The starting design is a 72-residue minibinder, and its target is a bacterial iron-only hydrogenase system regulator, or possibly one domain of it.

Target sequence: MEKRIGVVAILIQGRESVDQVNHILSSHNHIIQGRLGMPFRDKGVQVISLVVEGTTDQIGALTGPLGRLAGVQVKSVLTGYREDANENTEPS

Starting design: SEEENIKDIIKILKMIADMLKELIKKYGGFSLEDKLQMAKFLYDAFLKLKGIMGVKKKPKEVEEIMQDVINQ

The binder lays two helices across the target's strands. In the first helix, I12, M15 and M19 rest on a patch that includes the target's V7, A9 and V77. In the second, F41 covers the target's L36, G37, M38, V47 and S49, while the connecting loop meets the target's F40 and K43.

All structures here are computed, and effects on binding are judged from those models rather than measured. Each trial edits the parent, meaning the best binder so far.

## Trial 1: Positions 11 and 15

What happens with K to W at position 11 and M to I at position 15?

Prediction: The modelled interaction gets much weaker. W11 touches the target's V77 just as lysine does, but I15 loses the target's S76, and the binder's M19 slips off the target's L11. A shorter, branched side chain may follow this strand less well than methionine.

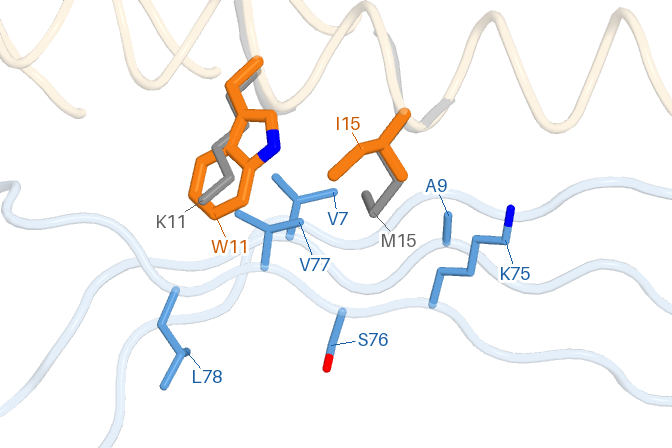
K to W at position 11 and M to I at position 15 near the target's K75, S76 and V77, with old side chains gray, new ones orange and target residues blue. Dashes in these pictures mark polar contacts in a single prediction; the description keeps to bonds found in a majority of the models.

## Trial 2: Positions 12 and 48

How does the binder fare with I to A at position 12 and K to M at position 48?

Prediction: It outperforms in silico and becomes the parent. A12 keeps the target's V7 but gives up V77. Where lysine meets only the target's L36, M48 also reaches G34 and V51. An uncharged chain plausibly suits this greasy patch, though either edit could be responsible.

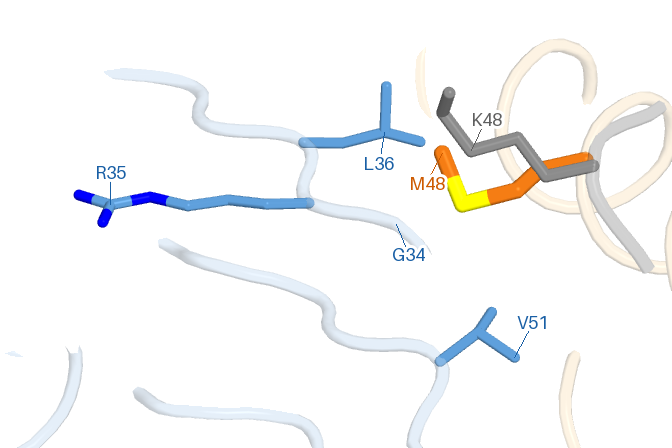
K to M at position 48, beside the target's G34, L36 and V51.

## Trial 3: Positions 19 and 37

What comes of M to Q at position 19 with Q to M at position 37?

Prediction: The pair is predicted to be strongly deleterious. Q19 holds the target's A9 and K75 but loses I10 and L11, perhaps because an amide suits that nonpolar surface poorly. M37 only grazes the target's M38, which glutamine rests against.

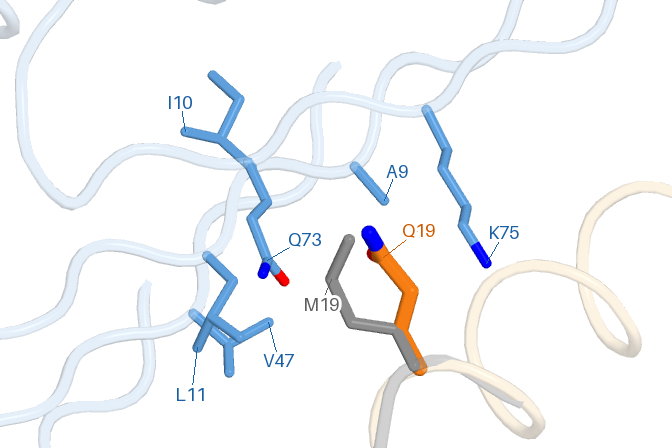
M to Q at position 19, among the target's A9, I10, L11 and K75.

## Trial 4: Positions 1 and 20

What about S to V at position 1 and L to Y at position 20?

Prediction: This variant underperforms badly in silico. V1 loses serine's contact and backbone hydrogen bond with the target's E90. Y20 presses on the target's V47, which leucine only brushes, but the binder's M19 leaves the target's I10 and the two chains' M38 residues separate. The ring may crowd its neighbours.

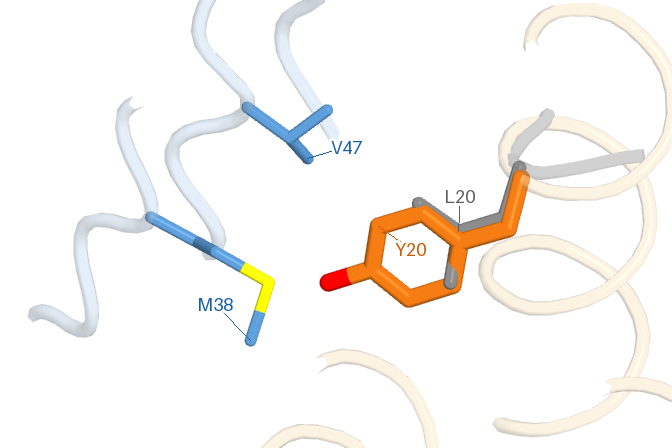
L to Y at position 20, near the target's M38 and V47.

## Trial 5: Positions 12 and 38

Where do A to I at position 12 and M to Y at position 38 lead?

Prediction: The modelled interaction is far weaker, with no reliable binding pose. In the parent, A12 touches the target's V7, and the binder's M38 lies against the target's M38 and F40. Since the starting design accommodates I12, tyrosine is the likelier cause.

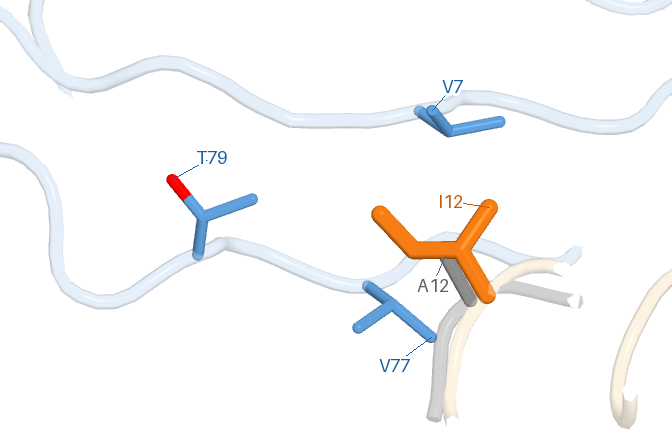
A to I at position 12, near the target's V7, V77 and T79.

## Trial 6: Positions 8 and 41

What do D to E at position 8 and F to M at position 41 do?

Prediction: They are predicted to be deleterious. E8 keeps aspartate's contacts with the target's T79 and G80, and M41 reaches the same residues as phenylalanine. Elsewhere some packing is gained, but the binder's K26 loses its hydrogen bond to the target's Q13. These contacts offer no clear explanation.

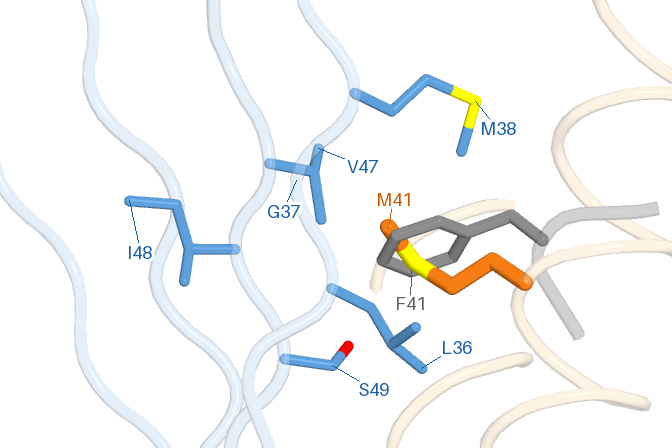
F to M at position 41, over the target's L36, M38, V47 and S49.

## Trial 7: Positions 1 and 38

How does S to K at position 1 combine with M to Y at position 38?

Prediction: The design underperforms severely in silico and cannot be placed confidently on the target. Tyrosine at position 38 has now given this result with different partner edits, suggesting that a rigid ring fits poorly against the target's M38 and F40.

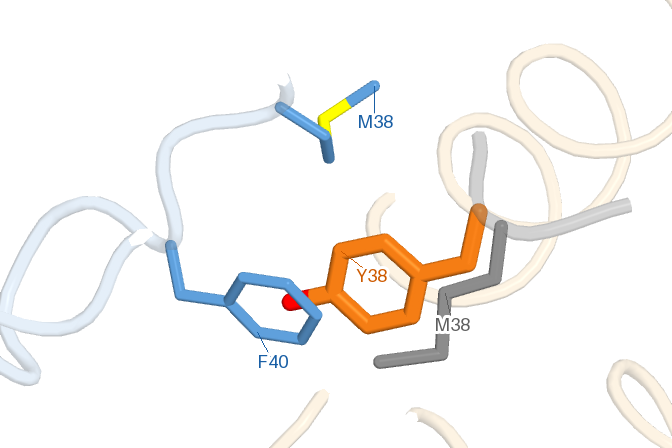
M to Y at position 38, beside the target's M38 and F40.

## Trial 8: Positions 38 and 41

What follows from M to F at position 38 and F to L at position 41?

Prediction: The modelled interaction weakens sharply, leaving no dependable pose. Both original side chains touch the target's M38. The replacements are still hydrophobic, so shape probably matters here as well as greasiness.

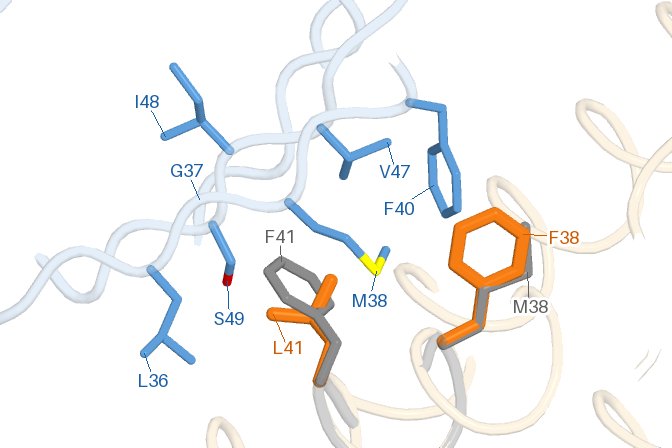
M to F at position 38 and F to L at position 41, laid onto the parent's pose near the target's L36, M38 and F40.

## Trial 9: Positions 20 and 37

How do L to D at position 20 and Q to E at position 37 play out?

Prediction: The effect is predicted to be highly deleterious, and the pose is uncertain. The parent's L20 and Q37 both border the target's M38. Carboxylates beside this nonpolar side chain may shed water without finding a partner.

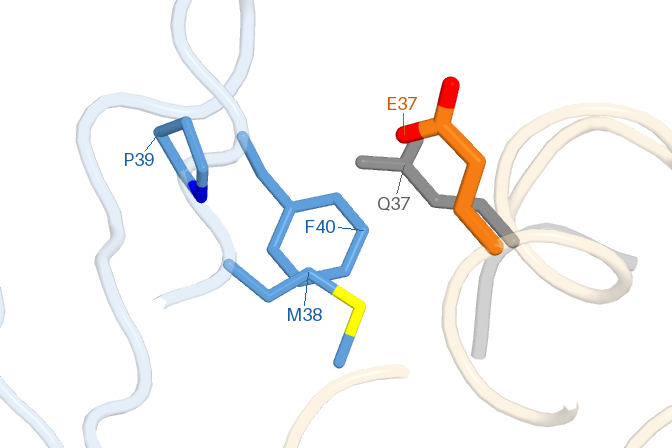
Q to E at position 37, near the target's M38, P39 and F40.

## Trial 10: Positions 2 and 48

What is the effect of E to F at position 2 and M to H at position 48?

Prediction: The variant underperforms in silico. F2 makes no lasting contact, where glutamate skims the target's E90. H48 keeps the target's G34 and V51 but loses L36, as does the binder's D44. Histidine may cover this patch less well than flexible methionine.

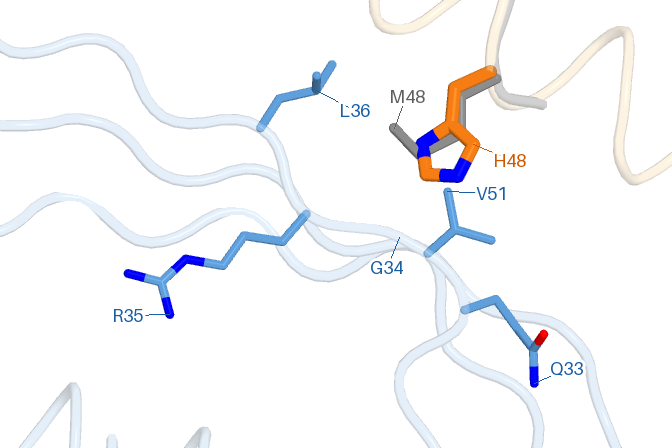
M to H at position 48, beside the target's G34, L36 and V51.

## Trial 11: Positions 37 and 45

What happens with Q to R at position 37 and A to M at position 45?

Prediction: The modelled interaction gets much stronger, and both edits pass into the new parent. R37 keeps glutamine's contact with the target's M38, adds F40 and hydrogen-bonds to the backbone of P39. Arginine's long stem can pack while its tip donates a hydrogen bond. M45 settles on the target's L36 and S49, where alanine hardly reaches L36. Both may contribute.

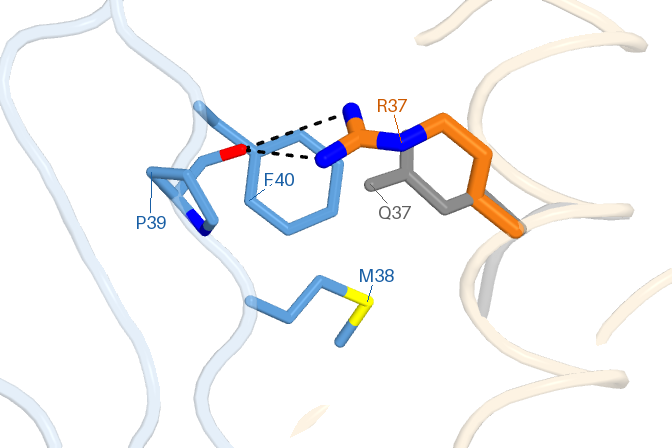
Q to R at position 37, alongside the target's M38, P39 and F40.

## Trial 12: Positions 19 and 30

How does the binder take M to W at position 19 and F to W at position 30?

Prediction: It underperforms in silico by a wide margin. W30 keeps phenylalanine's contacts, and W19 spreads onto the target's I10, Q73 and V74. However, the binder's M15 and L23 lose the target's V7 and V45 respectively, and its E22 loses a salt bridge to the target's K75. Added bulk may be displacing the first helix's other contacts.

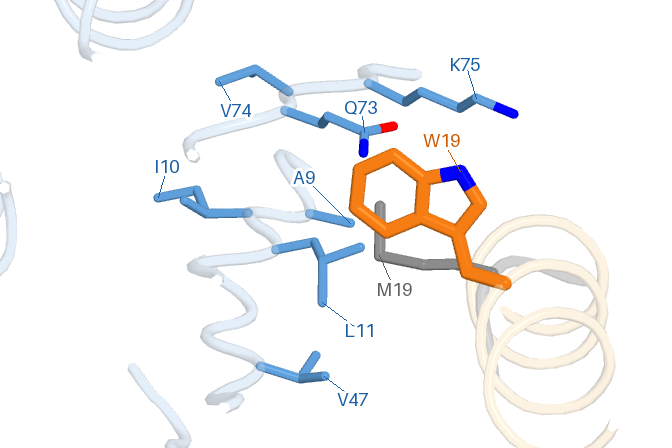
M to W at position 19, among the target's A9, L11, Q73 and K75.

## Trial 13: Positions 19 and 38

What about M to H at position 19 with M to S at position 38?

Prediction: A large deleterious effect is predicted, with no trustworthy pose. The parent's M19 covers the target's A9 and L11, and its M38 meets the target's M38 and F40. Making both positions more polar probably sacrifices hydrophobic packing on both helices.

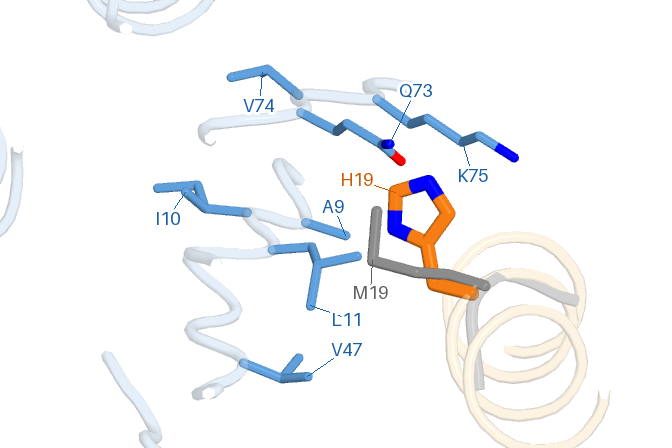
M to H at position 19, laid onto the parent's pose near the target's A9, L11 and K75.

## Trial 14: Positions 11 and 45

What results from K to V at position 11 and M to E at position 45?

Prediction: The pair is predicted to be beneficial and is carried forward as the parent. V11, like lysine, only brushes the target's V77. E45 trades methionine's packing on the target's L36 and S49 for a hydrogen bond to S49. Pairing with that hydroxyl may explain the gain, though the edit is not tested alone.

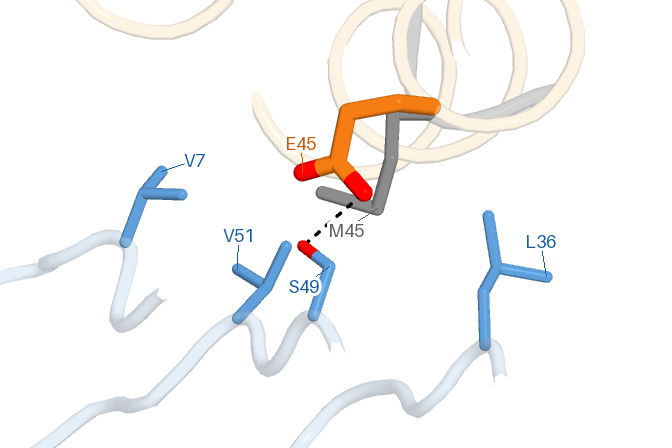
M to E at position 45, near the target's L36 and S49.

## Trial 15: Positions 15 and 52

Where do M to R at position 15 and I to F at position 52 leave the design?

Prediction: Its modelled interaction becomes far weaker. R15 hydrogen-bonds to the backbone of the target's S76 but abandons V7 and V77, while F52 exchanges the target's V51 for I5. The binder shifts, and its Y27 loses a hydrogen bond to the target's Q13. The new bond seems a poor trade for the packing.

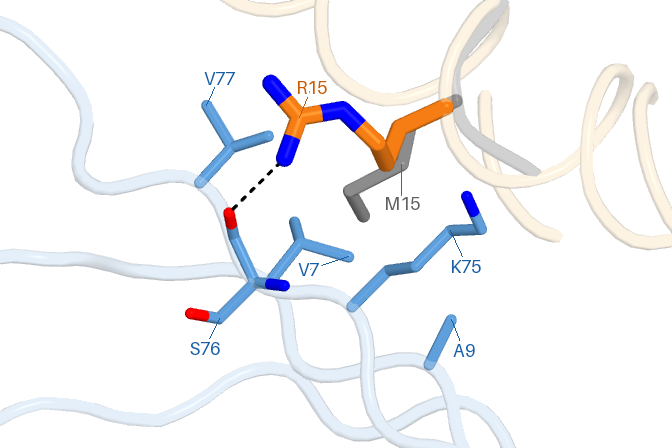
M to R at position 15, near the target's V7, K75, S76 and V77.

## Trial 16: Positions 19 and 29

How do M to Y at position 19 and G to W at position 29 fare?

Prediction: They underperform in silico. Y19 loses the target's I10 but hydrogen-bonds to the backbone of Q73 and V74. W29 loses glycine's backbone hydrogen bond to the target's K43. The loop may need glycine's flexibility, so tyrosine is not necessarily the cause.

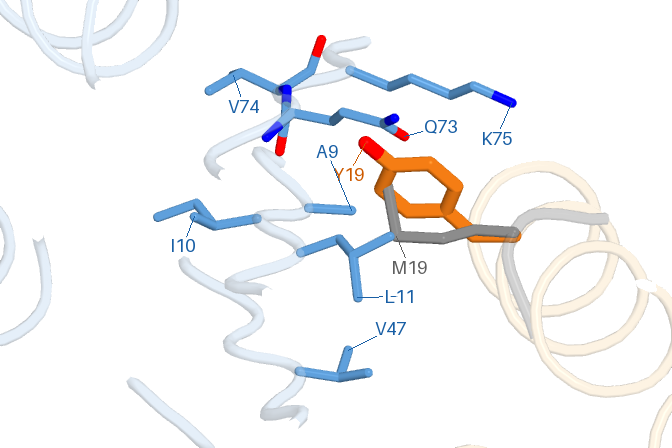
M to Y at position 19, near the target's I10, Q73 and V74.

## Trial 17: Positions 37 and 49

What comes of R to F at position 37 and L to W at position 49?

Prediction: The modelled interaction weakens greatly. F37 still lies on the target's M38 and F40 but cannot donate a side-chain hydrogen bond to P39. W49 keeps the target's V7 and V51 and adds I5, G6 and T79. The lost bond or crowding by tryptophan could outweigh that wider reach.

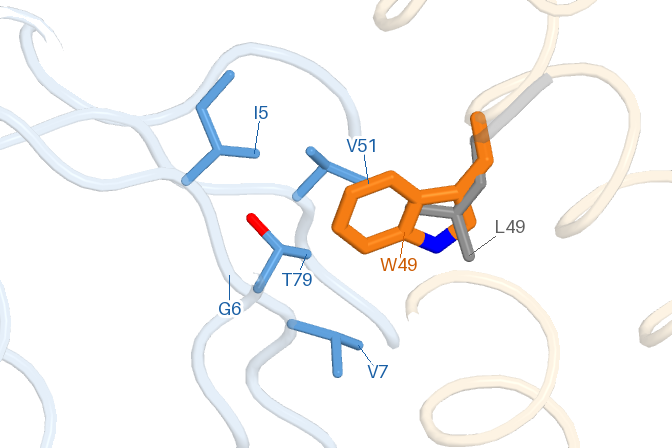
L to W at position 49, among the target's I5, V7, V51 and T79.

## Trial 18: Positions 41 and 52

What do F to H at position 41 and I to V at position 52 bring?

Prediction: The pair is predicted to be neutral, so the parent stays. H41 gives up the target's G37 and V47 but hydrogen-bonds to S49, while the binder's E45 loses its own bond there. V52 keeps the target's V51 and swaps Q33 for I5. Gains and losses may roughly cancel.

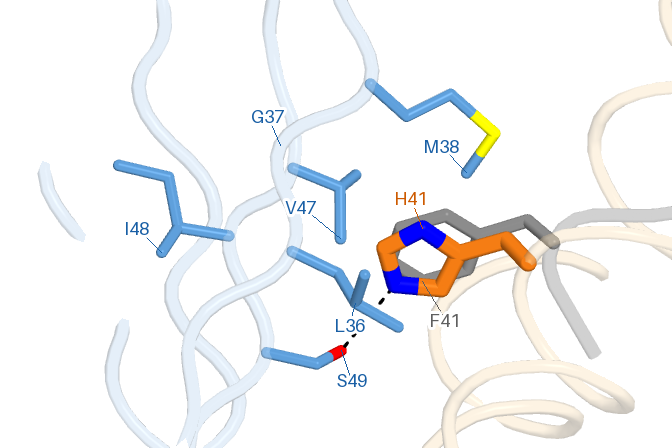
F to H at position 41, over the target's L36, M38 and S49.

## Trial 19: Positions 22 and 41

What happens with E to N at position 22 and F to S at position 41?

Prediction: The modelled interaction gets weaker. N22 loses glutamate's salt bridge to the target's K75. Of phenylalanine's broad footprint, S41 retains only the target's M38, which in turn loses the binder's R37 and M38. Serine is probably too small to cover this surface.

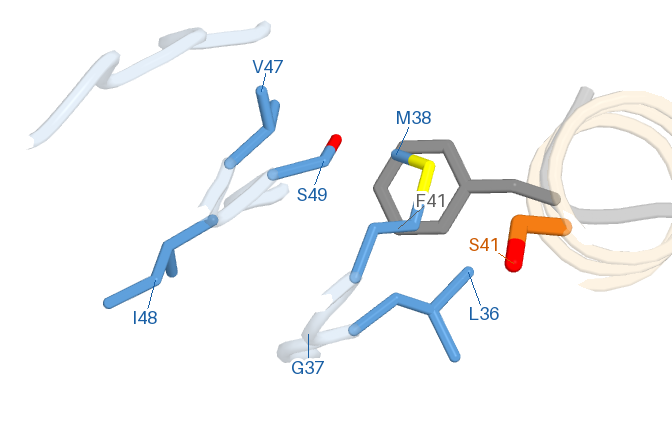
F to S at position 41, near the target's L36, M38, V47 and S49.

## What the target wants

The best design comes from trial 14. It carries V11, A12, R37, E45 and M48, has a confidently modelled interface, and far outperforms the starting design in silico.

Final design: SEEENIKDIIVALKMIADMLKELIKKYGGFSLEDKLRMAKFLYDEFLMLKGIMGVKKKPKEVEEIMQDVINQ

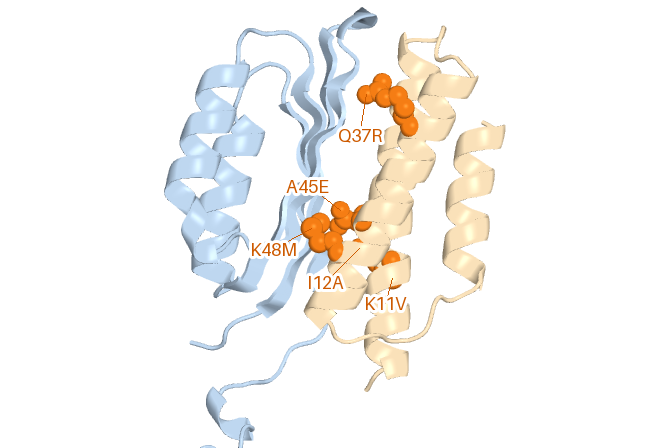
The final complex, with the target pale blue, the binder pale orange and side chains that differ from the start as orange spheres.

Because the edits come in pairs, preferences at single positions are inferences. The predictions favor flexible hydrophobic side chains at the heart of the interface: methionine at binder positions 15 and 19 over the target's V7, A9, L11 and V77, at 38 against its M38 and F40, and at 48 over its L36 and V51. Position 41 appears to want a ring, with phenylalanine retained and histidine tolerated. Small alanine suffices at 12, and leucine remains the choice at 20 and 49.

The favored polar groups have specific partners: the binder's R37 with the backbone of the target's P39, its E45 with the target's S49, and its E22 with the target's K75. Glycine at 29 preserves a backbone bond to the target's K43.

The predictions discourage rings or serine at 38, polar or bulky replacements at 15 and 19, acids at 20 and 37, and tryptophan at 49. Touching more of the target is not enough, and the favored side chains are those that fit while leaving their neighbours' contacts largely intact.